# Antibody Fv variants against a MazG nucleotide pyrophosphohydrolase domain-containing protein

Target, a MazG nucleotide pyrophosphohydrolase domain-containing protein: MSLADKMAEATYGAMELIVDELQAAEEKHPGWPSDPIHGTAIMVEEAGKATQAAIDCIYSDGDVERLRRMLARTGAMAVRALVNLEPAEQADNN

Starting Fv, heavy (HC) and light (LC) chains, each numbered sequentially: VH: QVQLQQSGAELVKPGASVKLSCTPSGFSFKALSIQWVKQRPEQGLEWIGRIIVSLGQTKYDPKFQGKATITADTSSNTAYLQLSSLTSEDTAVYYCASPDPKKLVVAGFAYWGQGTTVTVSS VL: DIEMTQSPSSLGVSVGEKVTMSCKSSQNLLLNVLKQNLLAWYQQKPGQSPKLLIYWASNRHSGVPDRFTGTGSGTDFTLTISSVKAEDLAVYYCQQYRKKPFTFGAGTKLELK

In silico complex, binder last:
């Protein structure tokens, strides 16, 4: 079994959840900001929600499905940020 | 290359429950997302829900919430669809299906089981 | 829910004819990050399971003859069979997987004659 096959087996479930959140995010907010600081901040906000969900799972009666959803949403925002980032070759080195 | 083997036909009474099985081969079970699809004569295809096997995470069409329960057993490499409180509306062919797990982005349902006929009659 | 409308419901053709069938969705199926429409076409012959023909609206699945062509974007999609063979007699279903619950069209039945 190739390395690519092993990686697909290891990551398929996480990728499906991330794609679910990409689909939902594009339905609600089809646009993405051009400012890379703003785009990164959107992802950080979701990571904060994921951190809180994790805390709730350990110290309260938190829902692991909410934690999975917030993690997947954080990944989805990272993908959106990467896809919308201008290529380094064409970017001005500010 | 992935094959999905389904359990045999079921004849059941109204009000009972039935549990259908789907056993994949040709790829790691934990790498699969198993979908369930209902087909009634002349009524086409209806997506019931799916399970991401590695995570045990399920999603359902809301109209099957409470009717259908999707599970997976990694010790037997088998996914299940349980249908409860059966009525004549549940008489159908039930398919399990899977996207190609090597396409990391969903690309339709590449693999289908042969179908299991459930008949609900008094 | 996204409604999928297929037309015609049935279609009579002769071997060698070009066939076109329509699938319309109630919502846009484009996923921007992929630049792809999340629409599939399936073929189902009597007594058989569905078989994937086209994914992402226009990509042929492995082993599908090139006489099958998917086109369209957004909400309007077409399956074309350039020269029908007897083995193509089946019901054809479109399916969206852009948004859960995933939904199918009612099918187009292709009949010889």

Every structure and outcome here is a computed prediction, with no measurement behind it.

## Variant 1

For binding to the target, combining HC Ser28Asn, HC Leu104Trp and LC Val33Ile is predicted to be harmful. HC Asn28 still lies against target Glu9, HC Trp104 reaches target Met15, and LC Ile33 extends its packing from target Leu22 to Val79, Arg80 and Val83. The added contacts don't explain the decline, and the starting design remains the baseline.

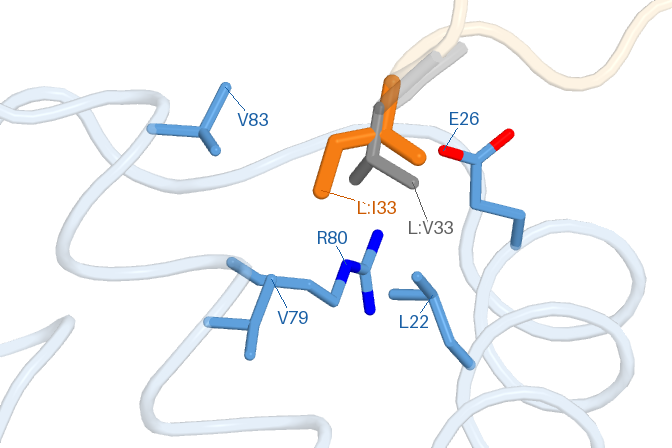
LC Val33Ile with target Leu22, Glu26, Val79, Arg80 and Val83, showing the old side chain in gray, the new in orange and the target's residues in blue. The close-ups each come from a single predicted structure, whose polar contacts are dashed; some don't hold up in repeat predictions, and the text doesn't count them.

## Variant 2

Under HC Ser28Gly and LC Asn32Thr, the modelled interface becomes neither stronger nor weaker. In CDR-H1, Gly28 trades packing against target Glu9 for a backbone hydrogen bond. In CDR-L1, Thr32 keeps the backbone bond to target Glu26 and swaps packing for another hydrogen bond. These look like even exchanges, and neither edit is kept.

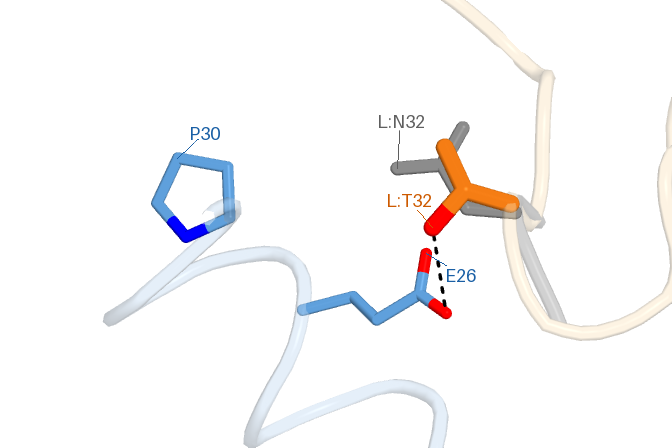
LC Asn32Thr beside target Glu26 and Pro30.

## Variant 3

Here's the takeaway for HC Ser54Asp and HC Leu104Pro: predicted binding holds steady. The original side chains only graze target Gly13 and Met15, respectively, and their replacements make no lasting contact. There seems little to lose at either position, and the baseline stands.

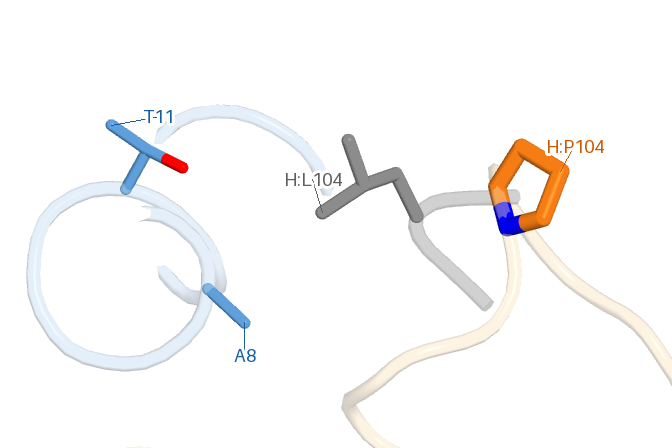
HC Leu104Pro with target Ala8 and Thr11.

## Variant 4

Relative to the baseline, the variant with HC Ala31Pro, HC Asp100Tyr and LC Arg98Tyr is expected to bind about the same. HC Pro31 leaves target Glu9, which HC Phe29 picks up, and HC position 100 stays out of contact. LC Tyr98 retains a backbone bond to target Gln23 and leans on Glu27. Target Glu16 loses its bonds to HC Ser33 and Arg50, perhaps offset by the new packing. Nothing is carried forward.

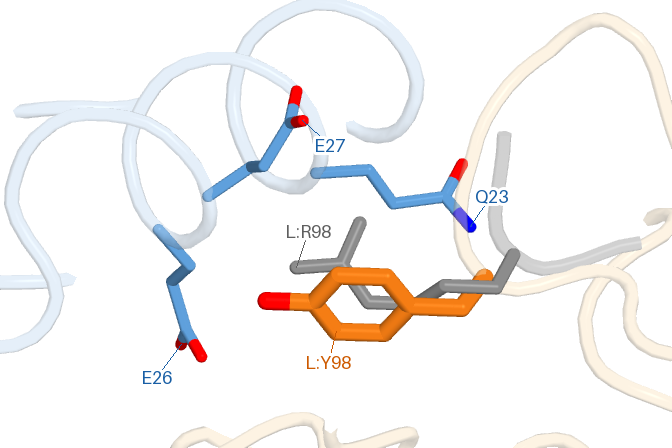
LC Arg98Tyr with target Gln23, Glu26 and Glu27.

## Variant 5

For binding to the target, pairing HC Ser33Met with LC Lys100Asp is predicted to be very harmful. The variant cannot be placed reliably, so only the old contacts offer clues. HC Ser33 sits against target Tyr12 and hydrogen-bonds to Glu16, while LC Lys100 forms a salt bridge with target Asp20. Methionine cannot reproduce the hydroxyl's bond, and aspartate would face a like charge. Either could matter.

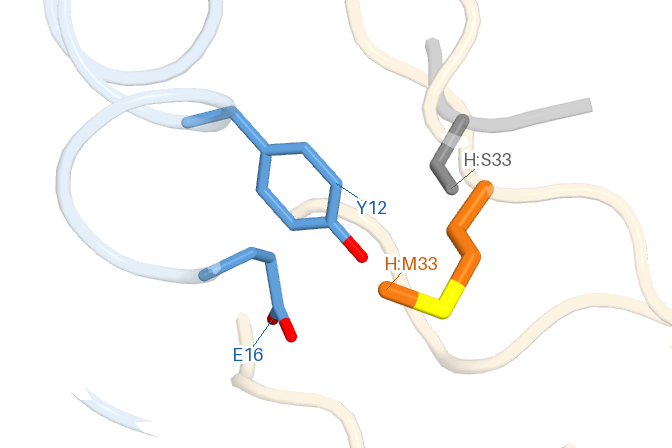
HC Ser33Met with target Tyr12 and Glu16.

## Variant 6

Under HC Ala31Gly, HC Ser33Asp and LC Tyr97Phe, the predicted interface becomes weaker. HC Gly31 lacks the methyl group that rested on target Glu9, and HC Asp33 puts a carboxylate beside target Glu16, where serine offered a hydrogen bond. LC Phe97 preserves the backbone bond to target Gln23. Repulsion is a plausible cause, though CDR-H2 also loses packing on target Gly13 and Leu17.

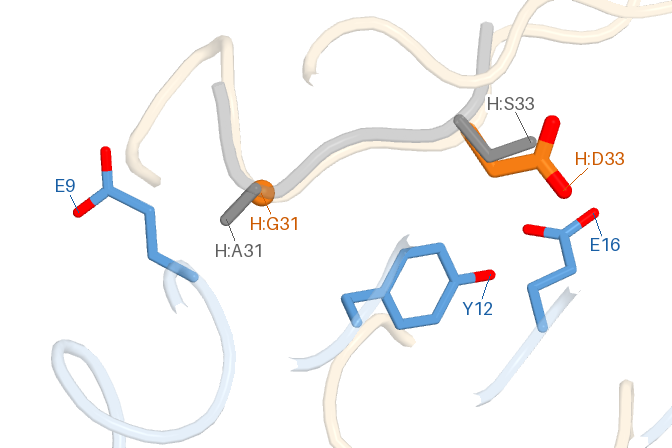
HC Ser33Asp and HC Ala31Gly with target Glu9, Tyr12 and Glu16.

## Variant 7

Here's the takeaway for HC Gln57Asn and HC Val105Pro: predicted binding improves. In CDR-H3, Val105 has no persistent contact, whereas Pro105 settles against target Tyr12, Met15, Glu16 and Val19. Its rigid ring may hold the loop against this partly hydrophobic helix face.

In CDR-H2, the shorter Asn57 gives up target Leu17 to hydrogen-bond with Glu65, and HC Leu55 gains a backbone bond to target Arg68. The edits' shares can't be separated, and both enter the new baseline.

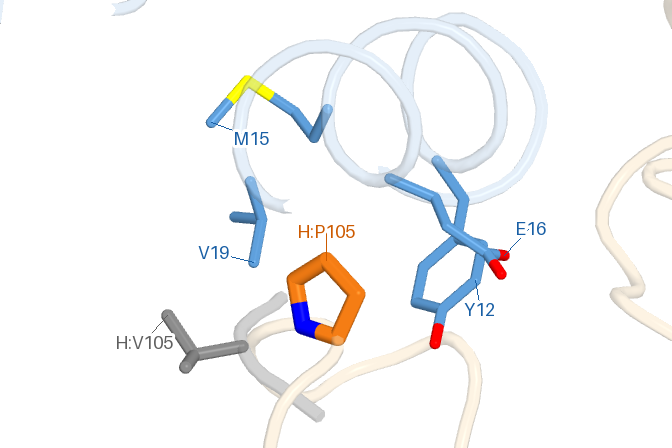
HC Val105Pro with target Tyr12, Met15, Glu16 and Val19.

## Variant 8

Relative to the baseline, the variant with HC Ser54Gly, HC Leu55Lys and LC Lys100Leu is expected to bind far worse. HC Gly54 gives up only a glancing contact. HC Lys55 loses leucine's packing on target Gly13 and Leu17 and the backbone bond to Arg68, bringing charge to a spot that seems to prefer a hydrophobe. LC Leu100 cannot pair with target Asp20, so both chains lose a likely anchor.

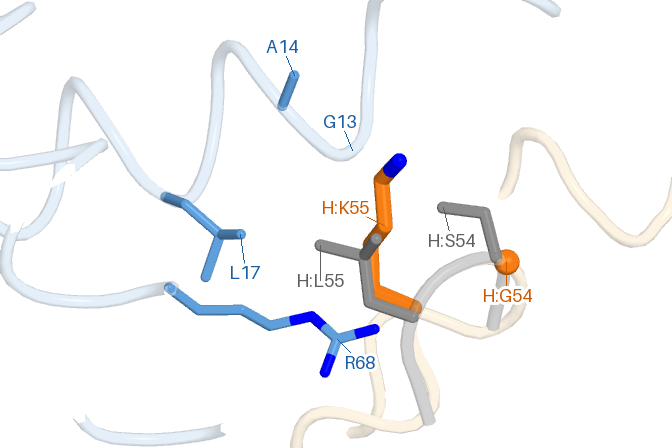
HC Leu55Lys and HC Ser54Gly with target Gly13, Ala14, Leu17 and Arg68.

## Variant 9

For binding to the target, HC Arg50Asp with LC Gln27Gly is predicted to be severely harmful. HC Arg50, in CDR-H2, bridges target Glu16 and Asp20, which lie a helical turn apart. Aspartate removes that pairing and sets a negative charge near Glu16. LC Gln27 only brushes target Glu27, so the charge reversal is the likelier cause.

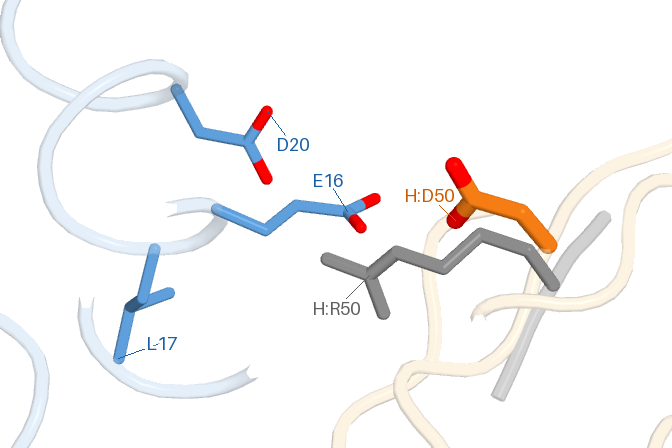
HC Arg50Asp with target Glu16, Leu17 and Asp20.

## Variant 10

Under HC Ser33Trp, HC Pro105Ile and LC Lys100Asn, the predicted interface becomes much weaker. No trustworthy pose emerges. The edits replace the hydroxyl bonded to target Glu16, the ring packed near target Tyr12 and Val19, and the charge paired with target Asp20. Every replacement of LC Lys100 so far accompanies a large decline, although always alongside other edits.

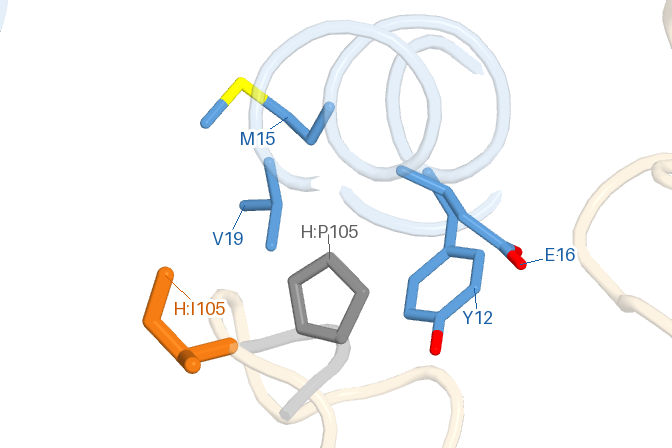
HC Pro105Ile with target Tyr12, Met15, Glu16 and Val19, the variant superposed on the earlier design's pose.

## Variant 11

Here's the takeaway for HC Arg50Asn, HC Pro99Ile and LC Asn32Lys: predicted binding deteriorates sharply. HC Asn50 hydrogen-bonds to target Glu16 but forms no salt bridges. HC position 99 still only skims target Tyr12, and LC Lys32 keeps its backbone bond to target Glu26 while reaching the backbone of Pro30. With variant 9, this suggests that a neutral polar group cannot stand in for arginine's charge and reach.

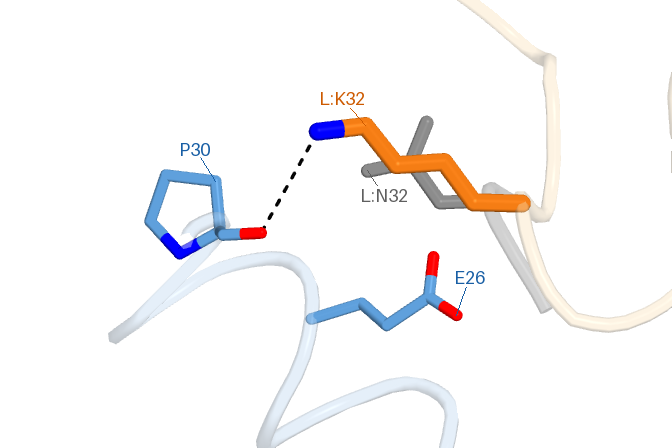
LC Asn32Lys with target Glu26 and Pro30.

## Variant 12

Relative to the baseline, the variant with HC Pro105Thr and LC Leu31Ala is expected to bind worse. HC Thr105 makes only fleeting contact with target Glu16 and Asp20, abandoning the patch proline covers. LC Ala31 is too short to reproduce leucine's packing on target Gln23 and Glu26, and neighboring bonds to both lapse. Lost packing on either chain could account for the result.

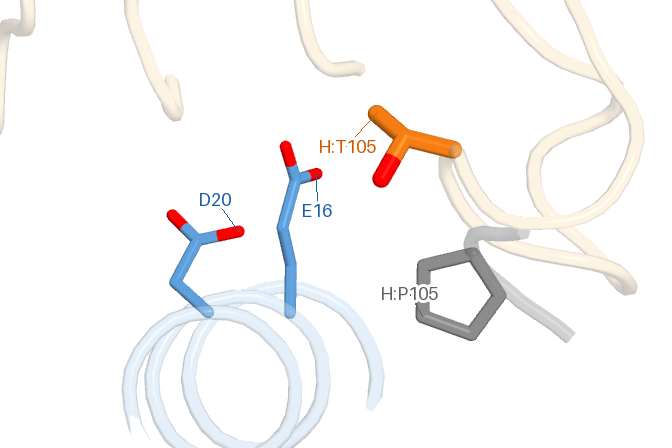
HC Pro105Thr with target Glu16 and Asp20, the old binder superposed on the new pose.

## Variant 13

For binding to the target, LC Leu30Arg with LC Leu31Ile is predicted to be inconsequential. LC Arg30 finds no stable partner despite the acidic surface nearby. LC Ile31 keeps target Gln23 and exchanges Glu26 for Leu22, so a similarly sized hydrophobe appears to serve. The baseline is unchanged.

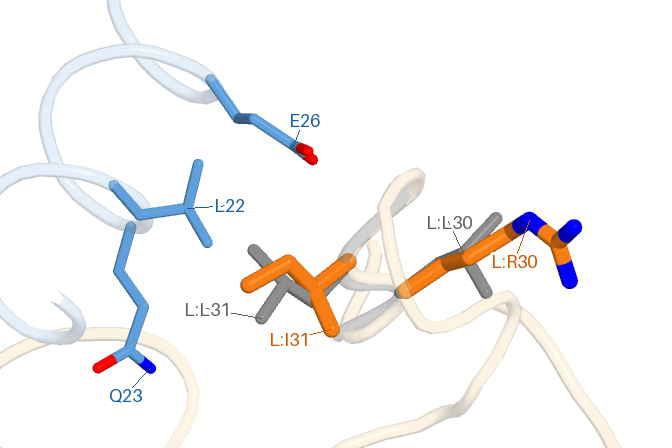
LC Leu31Ile and LC Leu30Arg with target Leu22, Gln23 and Glu26.

## Variant 14

Under LC Leu30Phe and LC Tyr97Ala, the modelled interface is neither stronger nor weaker. LC Phe30 loses only a marginal contact with target Glu26. In CDR-L3, Ala97 makes the same backbone bond to target Gln23 as tyrosine, suggesting the aromatic ring is dispensable. Neither edit is retained.

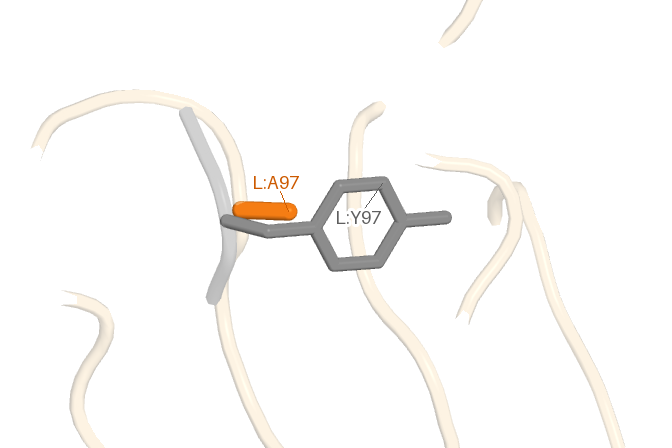
LC Tyr97Ala, with no target residue near enough to be drawn.

## Variant 15

Here's the takeaway for HC Ser28Asn and LC Val33Tyr: predicted binding deteriorates. HC Asn28 keeps serine's contacts with target Glu9. LC Tyr33 adds target Val79 and Val83 to its packing on Leu22, while LC Asn32 loses a hydrogen bond to target Glu26. Extra bulk may disturb CDR-L1, but variant 1 also combines a larger residue here with HC Ser28Asn, so either could be responsible.

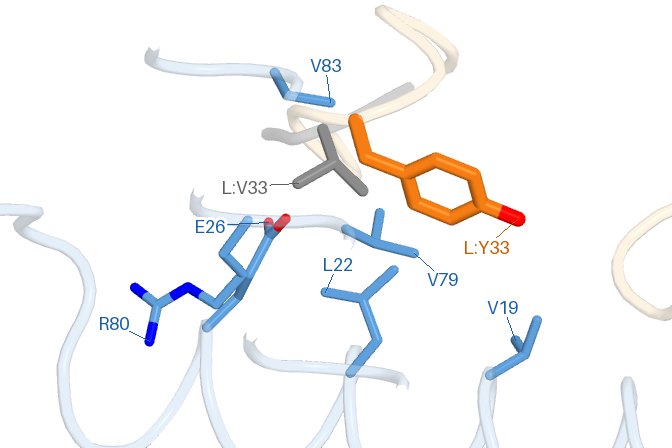
LC Val33Tyr with target Val19, Leu22, Glu26, Val79, Arg80 and Val83.

## Variant 16

Relative to the baseline, the variant with HC Ser33Ile and HC Gln35Arg is expected to bind about the same. HC Ile33 replaces the hydrogen bond to target Glu16 with packing on Tyr12 and Glu16, while HC Arg35 turns a slight contact with Glu16 into a salt bridge. Bonds to target Asp5, Gln23 and Arg68 disappear elsewhere, perhaps cancelling any gain. Serine is evidently replaceable in this pairing, but the baseline stays.

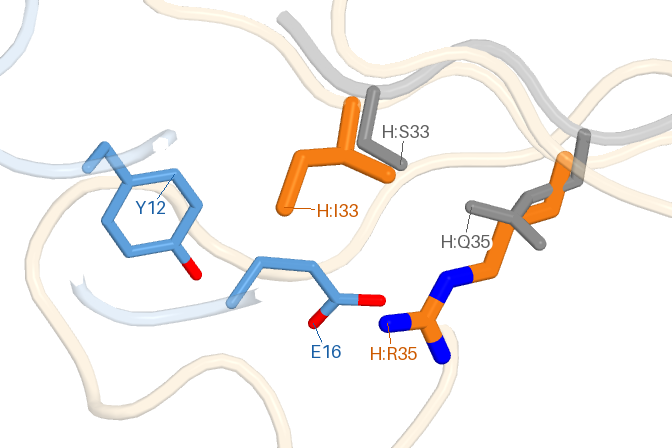
HC Ser33Ile and HC Gln35Arg with target Tyr12 and Glu16.

## Variant 17

For binding to the target, combining HC Lys102Asn, LC Tyr97Leu and LC Phe102Tyr is predicted to be beneficial. HC Asn102 gives up the salt bridge to target Asp5, and LC Leu97 keeps the backbone bond to target Gln23. LC Tyr102 adds a hydrogen bond to Gln23, presumably through the hydroxyl that phenylalanine lacks.

Meanwhile, HC Lys30, Ala31 and Val106 gain packing on target Glu9, Ala8 and Val19, respectively, though LC Leu31 and Arg98 lose some contact with Gln23. No edit can be credited alone, and all are carried forward.

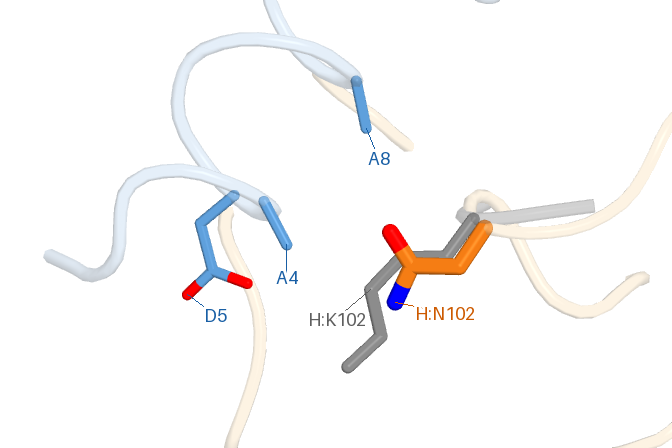
HC Lys102Asn with target Ala4, Asp5 and Ala8.

## The best design

Variant 17 is the best overall, with a confidently modelled interface and much better predicted binding than the start. It carries HC Gln57Asn, Lys102Asn and Val105Pro, plus LC Tyr97Leu and Phe102Tyr.

Final sequence: VH: QVQLQQSGAELVKPGASVKLSCTPSGFSFKALSIQWVKQRPEQGLEWIGRIIVSLGNTKYDPKFQGKATITADTSSNTAYLQLSSLTSEDTAVYYCASPDPNKLPVAGFAYWGQGTTVTVSS VL: DIEMTQSPSSLGVSVGEKVTMSCKSSQNLLLNVLKQNLLAWYQQKPGQSPKLLIYWASNRHSGVPDRFTGTGSGTDFTLTISSVKAEDLAVYYCQQLRKKPYTFGAGTKLELK

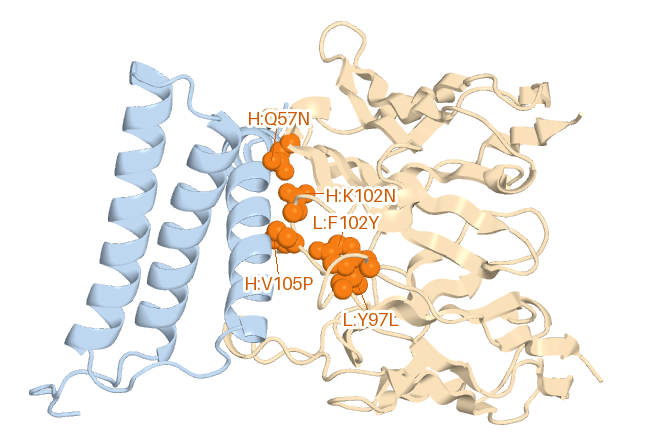
The final complex, with the target pale blue, the binder pale orange and side chains that differ from the start as orange spheres.

## What this target wants

The predictions favor positive charge facing the target's acidic helix: HC Arg50 against Glu16 and Asp20, and LC Lys100 against Asp20. LC Lys99 also pairs with target Glu27, though it is never varied. The salt bridge to target Asp5 appears expendable.

They also favor compact nonpolar packing: HC Pro105 on target Tyr12, Met15 and Val19, HC Ile52 and Leu55 over target Gly13 and Leu17, and leucine or isoleucine at LC 31. Hydrogen bonds from HC Asn57 to target Glu65 and LC Tyr102 to target Gln23 accompany the predicted gains. LC 97 binds through its backbone and accepts varied side chains.

The designs that fare worse argue against acidic residues near target Glu16 or Asp20, neutralizing HC Arg50 or LC Lys100, and charge at HC 55. Replacing HC Pro105 or enlarging LC Val33 also looks risky, though each of these warnings rests on combined edits.